Target, a DapH/DapD/GlmU-related protein from Bacteroidaceae, possibly one domain of it: MDRRDCKKADRQHRNSAPVMIGDDCFIGAGTIILKGVTIGCRTIVGTDSVITKSLPADCIAGGNPCKVIKIRRPLNGC
Starting binder, a minibinder of 77 residues: SLYVFYPKNFDYDRAFVRQISKVFVFLAEGKYKGEEKIRYKLMVRTKDGKKIEKDLPADISREEALKEAEKLLKELQ

Folding the sequences together gives this model.
Amino acid sequence: MDRRDCKKADRQHRNSAPVMIGDDCFIGAGTIILKGVTIGCRTIVGTDSVITKSLPADCIAGGNPCKVIKIRRPLNGC
Amino acid sequence: SLYVFYPKNFDYDRAFVRQISKVFVFLAEGKYKGEEKIRYKLMVRTKDGKKIEKDLPADISREEALKEAEKLLKELQ
Repeated sequence: MDRRDCKKADRQHRNSAPVMIGDDCFIGAGTIILKGVTIGCRTIVGTDSVITKSLPADCIAGGNPCKVIKIRRPLNGC
Repeated sequence: SLYVFYPKNFDYDRAFVRQISKVFVFLAEGKYKGEEKIRYKLMVRTKDGKKIEKDLPADISREEALKEAEKLLKELQ
């Protein structure tokens, strides 16, 4: 998440919420995402997933409804 | 960096997502401000900050809108 949370003002509109996707994500083809969901950085989502809730960074997720399958550990641990 | 998908004057409930490399194409399903009809809008975000939005015909089906999303994705390669 960088300092540029540039769309926060638009969240004040009723029934409107942005979808946000962090850096270095991979989202499989055919995936559906609901409004207001944030996907953390470096997260991998499988094909044909339905993402109904925000996902943390550094995970592997998939399915309908999409669920976290595995928490990825940073390669360098530090 | 953060990719943000928040179109003006279009309130969507969900999006069908495609990605090639650092390019995302969202097919958003929702309503334009002041309209009751369910509509589709294409949104593109790239790593370098390029923003493209494309309005689709009011009578387009979801299946045809998905084809337009694939076409747009191919044009951006």

The site on the target is mostly beta strand. Val19, Met20 and Ile21 form one stretch, and Gly30 to Leu34 form another. Loops around them supply Asn15, Ala17, Pro18, Asp23 to Ala29 and Lys35. The surface is largely greasy, with charge at its edges.

The starting binder lays two strands against it. In its first strand, Tyr3 and Phe5 pair backbone to backbone with the target's Ile21 and Val19, and Tyr6 hydrogen-bonds to Ser16. In its second strand, residues 11 to 19 run along the target's Lys35, Ile33 and Thr31 towards Cys25. This design is the first baseline.

All structures here, and every gain, loss or tie in binding, are computed estimates, not measurements.

## Step 1: D13N/Q19R

Predicted binding after D13N/Q19R is much weaker. Both mutations sit in the binder's second strand. In the baseline, Asp13 pairs through its backbone with the target's Lys35, while the side chain of Gln19 hydrogen-bonds to the backbone of Cys25 and Ile27. The changed design has no trustworthy modelled placement, so there are no new contacts to read. One plausible factor is that Arg19 is bulkier than Gln19 and brings a charge. The two mutations are not separated, and the baseline stays.

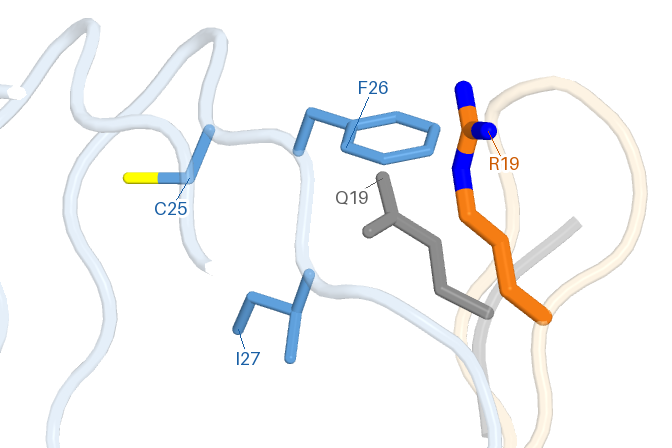
Close-up of Q19R near the target's Cys25, Phe26 and Ile27 (blue), with the old side chain in gray and the new one in orange. Each close-up shows one of several predicted models, with close polar atoms joined by dashes; the text goes by what most predictions agree on, which may be fewer bonds.

## Step 2: F5Y/D13P/R14V

Here is the call for F5Y/D13P/R14V: predicted binding is sharply down. Phe5, in the first strand, pairs with the backbone of the target's Val19 and covers Val19 and Ile21. Asp13 pairs with Lys35, and next to it Arg14 lies along Ile32 and Leu34. No reliable pose comes back for the variant. Proline is a likely contributor, since its backbone has no N-H to offer a strand partner, but three mutations arrive together and none can be blamed alone. The baseline is unchanged.

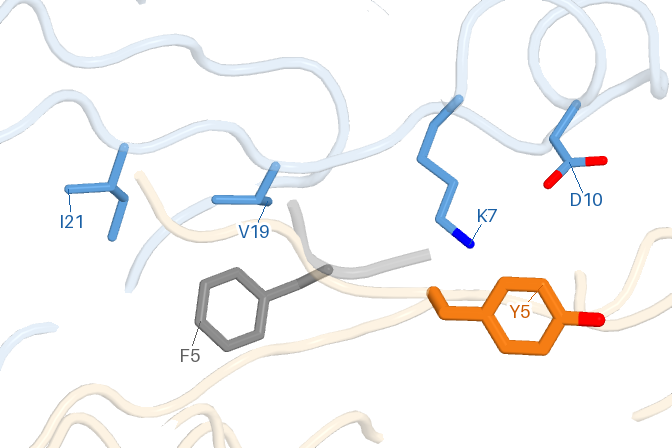
Close-up of F5Y laid onto the earlier design's pose, with the target's Lys7, Asp10, Val19 and Ile21.

## Step 3: Y12F

Y12F is predicted to strengthen binding to the target. Tyr12, in the second strand, rests against the target's Val19 and Lys35, and its side chain hydrogen-bonds to the backbone of Val19. Phe12 gives up that hydrogen bond and keeps the contacts with Val19 and Lys35. The likely reading is that a purely nonpolar ring suits this greasy spot better than one carrying a hydroxyl, even at the price of a hydrogen bond. Phe12 is carried forward into the new baseline.

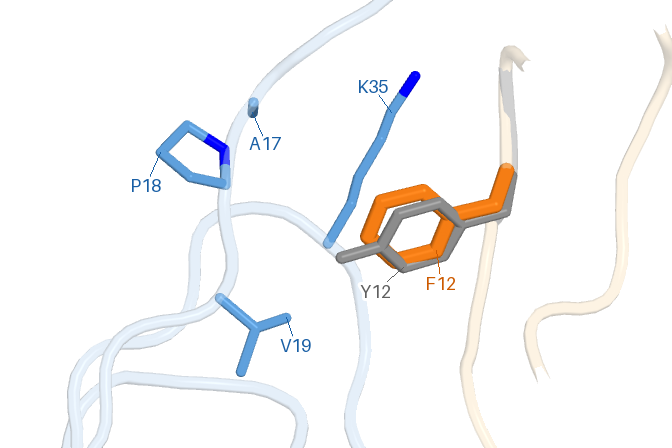
Close-up of Y12F beside the target's Ala17, Pro18, Val19 and Lys35.

## Step 4: D11H/K33Y

D11H/K33Y is, by prediction, close to binding-neutral. Asp11, at the start of the second strand, touches the target's Asn15 and forms a salt bridge with Lys35. His11 keeps the Asn15 contact but loses the salt bridge. Lys33, in a binder loop, has no steady target contact, whereas Tyr33 hydrogen-bonds to Ser16. Elsewhere, Arg18 lets go of Ala29. The new hydrogen bond may offset the lost salt bridge, though the pair is never split to check. The baseline remains the Phe12 design.

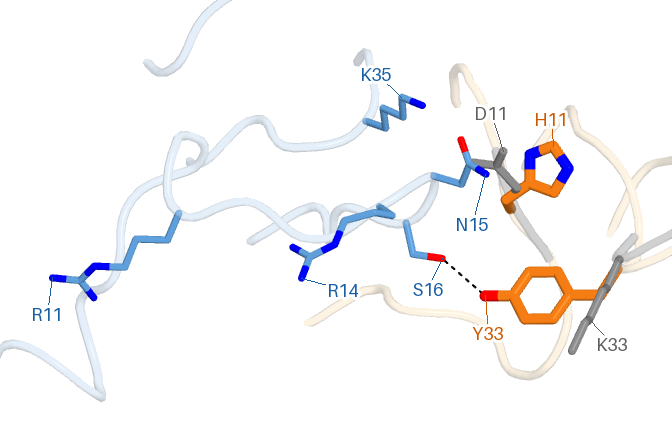
Close-up of D11H/K33Y with the target's Arg11, Arg14, Asn15, Ser16 and Lys35.

## Step 5: Y6F

Predicted binding after Y6F is much weaker. Tyr6, in the first strand, hydrogen-bonds to the target's Ser16 and leans on Ser16 and Pro18. Phe6 lacks the hydroxyl, and it holds no steady contact at all. The strand around it also re-pairs: Leu2 and Val4 now bond through their backbones to Ile21 and Val19, in place of Tyr3 and Phe5. This mutation is made alone, so the drop belongs to it, and the missing hydroxyl is the natural suspect. The baseline keeps Tyr6.

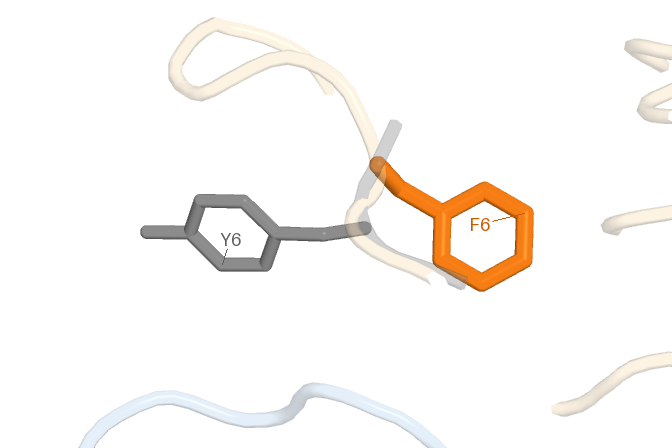
Close-up of Y6F, with the old binder laid onto the new pose; no target residue is near enough to be drawn.

## Step 6: D11N/Q19M

Here is the call for D11N/Q19M: predicted binding is down. Asn11 still touches the target's Asn15, and now Ser16, but without a charge it cannot keep Asp11's salt bridge to Lys35. At the other end of the strand, Met19 gains greasy contact with Cys25, Phe26 and Ile27 while losing Gln19's side-chain hydrogen bonds to the backbone of Cys25 and Ile27. Ser1 gains a backbone pairing with Asp23, and Phe24 loses Ile27. The extra contacts seem not to repay the lost polar ones, though the share of each mutation is unknown. The baseline stays.

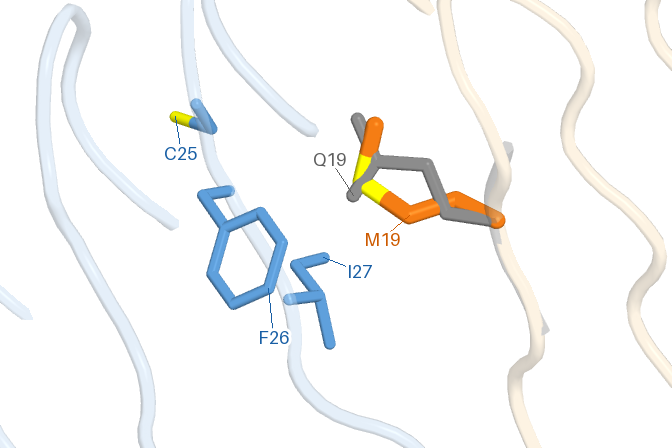
Close-up of Q19M against the target's Cys25, Phe26 and Ile27.

## Step 7: A15R/F16A/Q19M

A15R/F16A/Q19M is predicted to weaken binding to the target severely. All three positions lie in the second strand. Ala15 pairs through its backbone with the target's Ile33, Phe16 covers Ile32, and Gln19 holds the backbone of Cys25 and Ile27. The variant has no dependable pose. Ala16 is far too small to cover Ile32 as Phe16 does, which may contribute, but Arg15 and Met19 change at the same time. The baseline is unchanged.

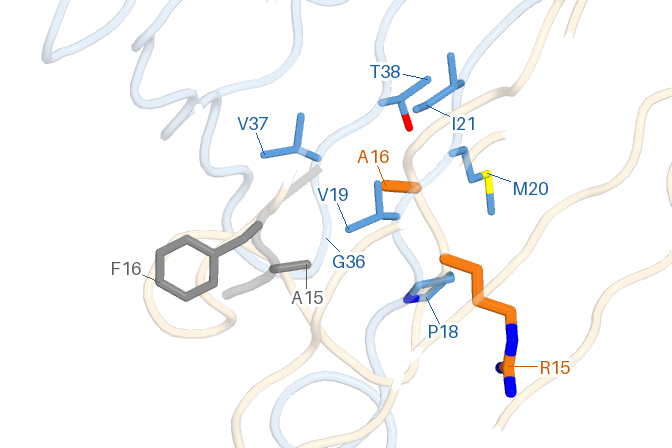
Close-up of A15R and F16A laid onto the earlier design's pose, with the target's Pro18, Val19, Met20, Ile21, Gly36, Val37 and Thr38.

## Step 8: F5I

F5I is, by prediction, a heavy loss for binding. Phe5 pairs backbone to backbone with the target's Val19. In the variant that pairing is gone, and Ile5 only grazes Pro18. Ile is nonpolar too, so greasiness alone does not secure this position; the loss of the flat aromatic ring may matter. As a single mutation, the result belongs to position 5 itself. Phe5 stays in the baseline.

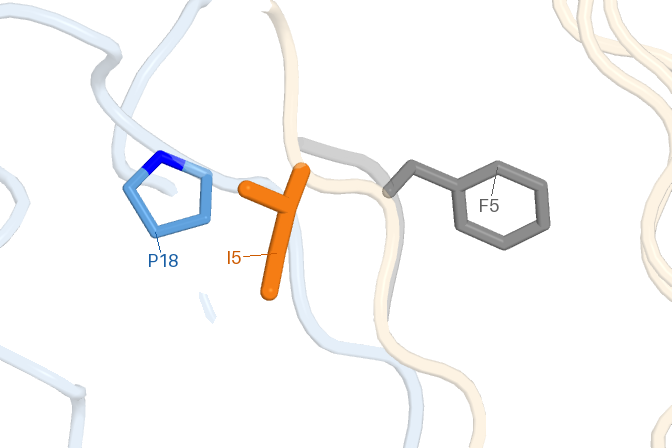
Close-up of F5I, with the old binder laid onto the new pose and the target's Pro18 shown.

## Step 9: F12P

Predicted binding after F12P is much weaker. Phe12, gained in step 3, sits in the second strand against the target's Val19 and Lys35. With Pro12 no convincing placement emerges, so what becomes of those contacts cannot be said. Proline is smaller than phenylalanine, has no aromatic ring and fits poorly within a strand, which is reason enough to expect trouble. The baseline keeps Phe12.

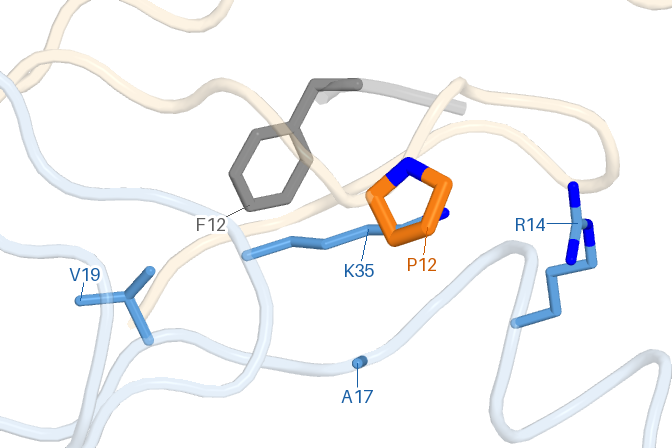
Close-up of F12P laid onto the earlier design's pose, with the target's Arg14, Ala17, Val19 and Lys35.

## Step 10: F12Y/R18K

Here is the call for F12Y/R18K: predicted binding is down. Tyr12 restores the starting residue and still rests on the target's Val19 and Lys35. Further along the strand, Arg18 lies against Ala29, and Lys18 finds no steady partner. Ser1 picks up a backbone pairing with Asp23. The drop agrees with step 3, where the same hydroxyl is less favorable than plain Phe, but the loss at position 18 may add to it. The baseline stays.

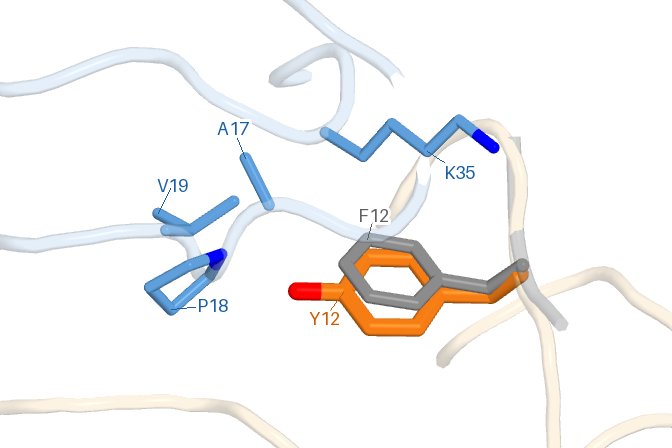
Close-up of F12Y with the target's Ala17, Pro18, Val19 and Lys35.

## Step 11: Y3F/F5K

Y3F/F5K is predicted to weaken binding to the target severely. Both residues are in the first strand, pairing with the backbone of the target's Ile21 and Val19. In the variant, Leu2 and Val4 take over those pairings. Phe3 covers Pro18 and Met20, but Lys5 has no steady contact, and Tyr6 loses Pro18. Lys5 brings a positive charge to a neighborhood that includes the target's Arg14, a plausible source of repulsion. The mutations are not separated, and the baseline is unchanged.

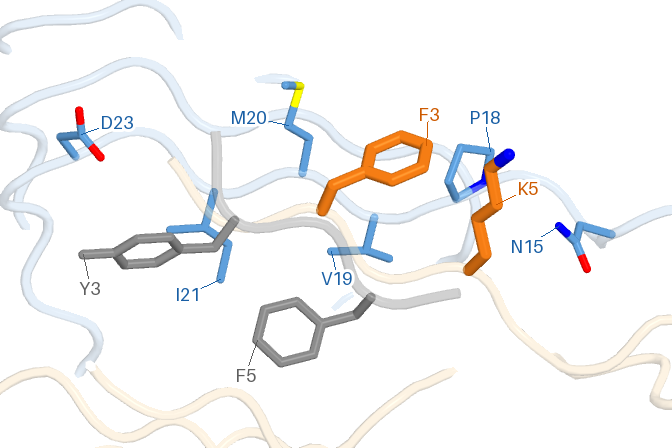
Close-up of Y3F/F5K with the target's Asn15, Pro18, Val19, Met20, Ile21 and Asp23.

## Step 12: F5Q/F12Y

F5Q/F12Y is, by prediction, a loss for binding. Gln5 gives up Phe5's backbone pairing with the target's Val19 and touches Pro18 instead. Tyr12 makes only marginal contact with Lys35, where Phe12 reaches both Val19 and Lys35. Leu2 takes over the pairing with Ile21 from Tyr3, and Tyr6 lets go of Pro18. The weakened hold at position 12 is a reasonable part of the explanation, but Gln5 may share it. The baseline keeps Phe5 and Phe12.

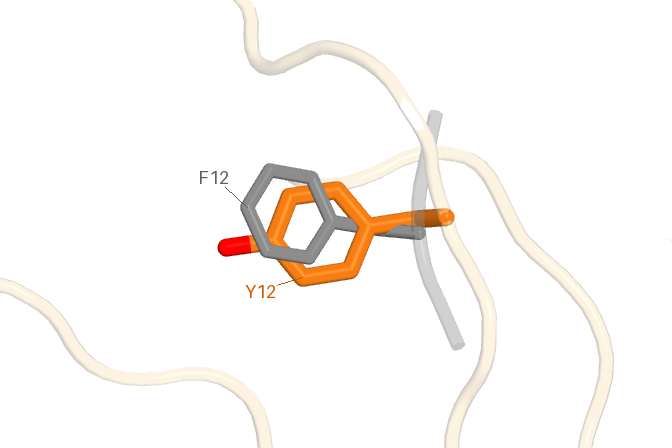
Close-up of F12Y, with the old binder laid onto the new pose; no target residue is near enough to be drawn.

## Step 13: A15V/R18F/V44I

Predicted binding after A15V/R18F/V44I is stronger. Val15 keeps Ala15's backbone pairing with the target's Ile33. Phe18 sits on Gly30, where Arg18 leaned on Ala29. Position 44, in the fourth strand, has no steady target contact before or after. The first strand re-pairs as well, with Leu2 and Val4 bonding to Ile21 and Val19. Steps 5 and 11 show the same pairing with poor predictions, so it cannot explain the gain by itself. More nonpolar surface facing a greasy site may help. All three mutations enter the baseline together, their shares unknown.

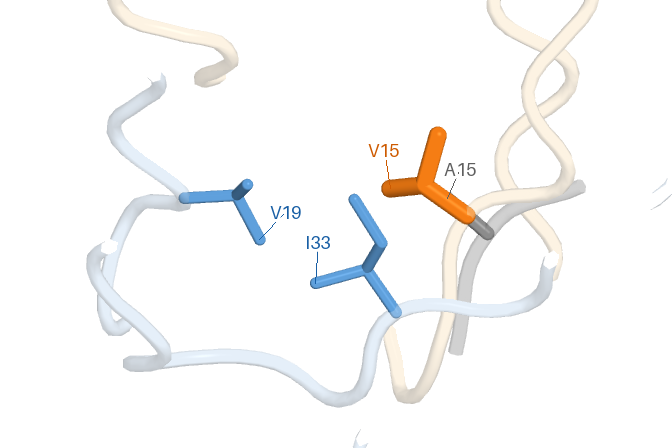
Close-up of A15V with the target's Val19 and Ile33.

## Step 14: Y3H

Here is the call for Y3H: predicted binding is down. Tyr3, in the first strand, covers the target's Met20, and His3 still does. Around it, Tyr6 gains Pro18, while Phe5 loses Pro18 and Phe18 loses Gly30. Histidine is smaller and more polar than tyrosine, so it may be a poorer cover for Met20, though the retained contact leaves the explanation thin. The baseline keeps Tyr3.

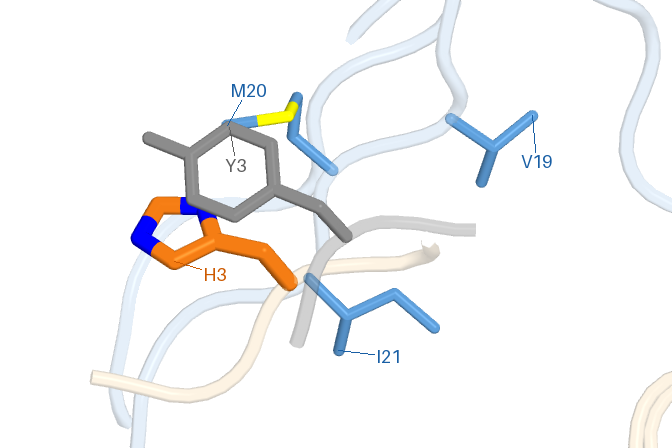
Close-up of Y3H with the target's Val19, Met20 and Ile21.

## Step 15: F5E/E63K

F5E/E63K is predicted to strengthen binding to the target. In the current baseline Phe5 no longer pairs with Val19; it rests on the target's Pro18, and Glu5 does the same. Position 63, in the binder's first helix, has no steady target contact with either residue. Glu5's negative charge may suit the nearby Arg14, which would also fit the poor result with Lys5, but no salt bridge is modelled and E63K is not tested apart. Both mutations join the baseline.

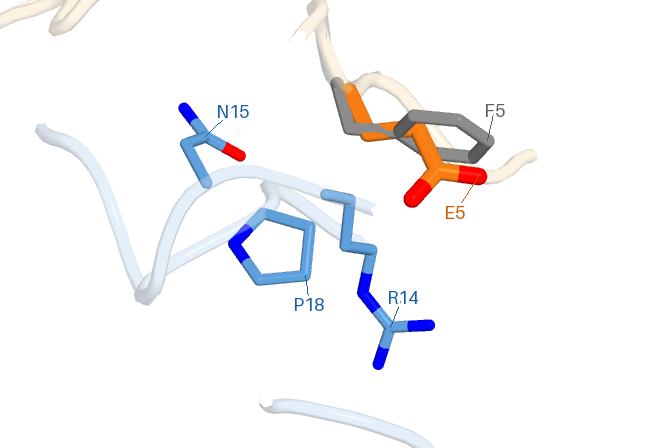
Close-up of F5E, with the old binder laid onto the new pose and the target's Arg14, Asn15 and Pro18 shown.

## Step 16: V4A/F18L

V4A/F18L is, by prediction, a heavy loss for binding. Val4 pairs with the backbone of the target's Val19 and covers its side chain, while Ala4 merely brushes it. Phe18 lies on Ala29 and Gly30, and Leu18 scarcely reaches Ala29. Gln19 also loses its hydrogen bonds to Cys25 and Ile27. A new salt bridge from Asp13 to Lys35 and a contact from Val17 to Thr31 do not make up for this. Both new side chains are smaller, which fits the thinner contact, but their shares are unresolved. The baseline stays.

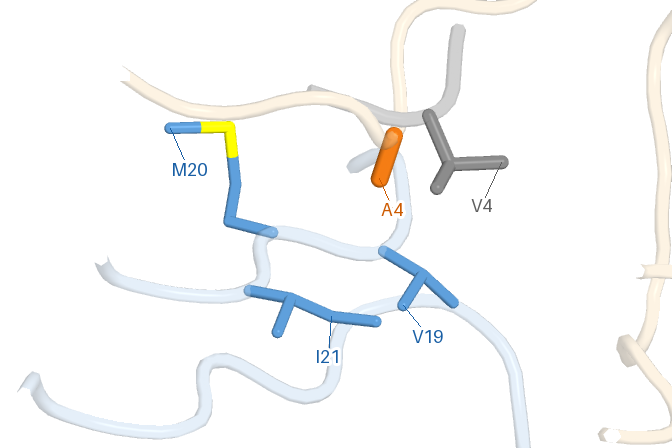
Close-up of V4A, with the old binder laid onto the new pose and the target's Val19, Met20 and Ile21 shown.

## Step 17: F16G/Q19L

Predicted binding after F16G/Q19L is much weaker. Phe16 covers the target's Ile32; Gln19 hydrogen-bonds to the backbone of Cys25 and Ile27 and touches Phe26. The variant yields no pose worth reading. Gly16 has no side chain to cover Ile32, and Leu19 cannot form Gln19's hydrogen bonds, so either change could hurt. The baseline is not replaced.

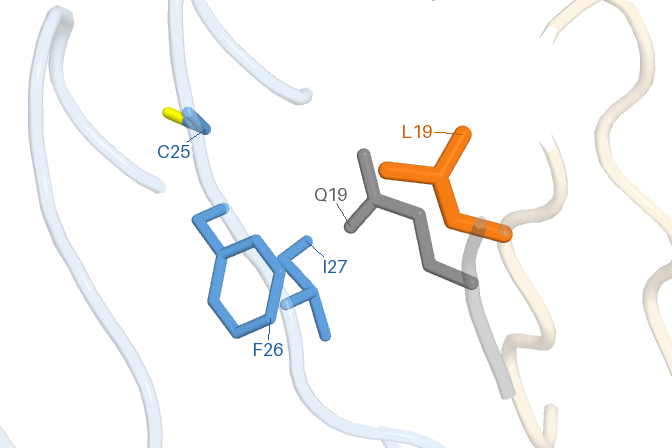
Close-up of Q19L with the target's Cys25, Phe26 and Ile27.

## Where the baseline ends

The best design overall is the one from step 15, carrying Y12F, A15V/R18F/V44I and F5E/E63K. Its predicted binding is far stronger than that of the starting design, and its modelled interface is confident.

Final binder: SLYVEYPKNFDFDRVFVFQISKVFVFLAEGKYKGEEKIRYKLMIRTKDGKKIEKDLPADISRKEALKEAEKLLKELQ

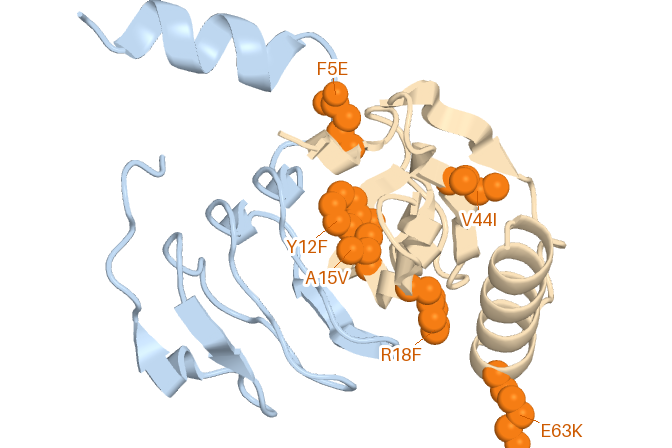
The whole final complex, with the target in pale blue, the binder in pale orange and the side chains that differ from the start as orange spheres.

## What this target wants from a binder

The predictions favor two binder strands laid along the target's own, with side chains matched to each neighbor. The clearest lesson is at position 12: beside Val19 and Lys35, Phe is preferred to Tyr, and Pro fares badly. Tyr is favored over His at position 3, near Met20. Tyr6 is favored over Phe in the early baseline, although the final model shows no steady contact there.

Position 5 depends on its surroundings. Ile fails alone in the early pairing, variants with Lys or Gln also lose, and Glu arrives with a gain in the later pairing, alongside E63K.

Other lessons rest on combined mutations. Every variant that replaces Gln19 loses, so a side chain able to hydrogen-bond to the backbone of Cys25 and Ile27 looks worth keeping. The same caution protects Phe16 over Ile32 and Val4 over Val19. Val15 and Phe18 arrive with a gain, and Leu18 appears in a loss. Asp11 offers a salt bridge to Lys35, yet His11 is tolerated alongside Tyr33.

What the predictions advise against is proline in the second strand, shrinking the side chains that cover the greasy strands, and trading Gln19 for a merely greasy residue. Whether any of these designs truly binds remains unknown.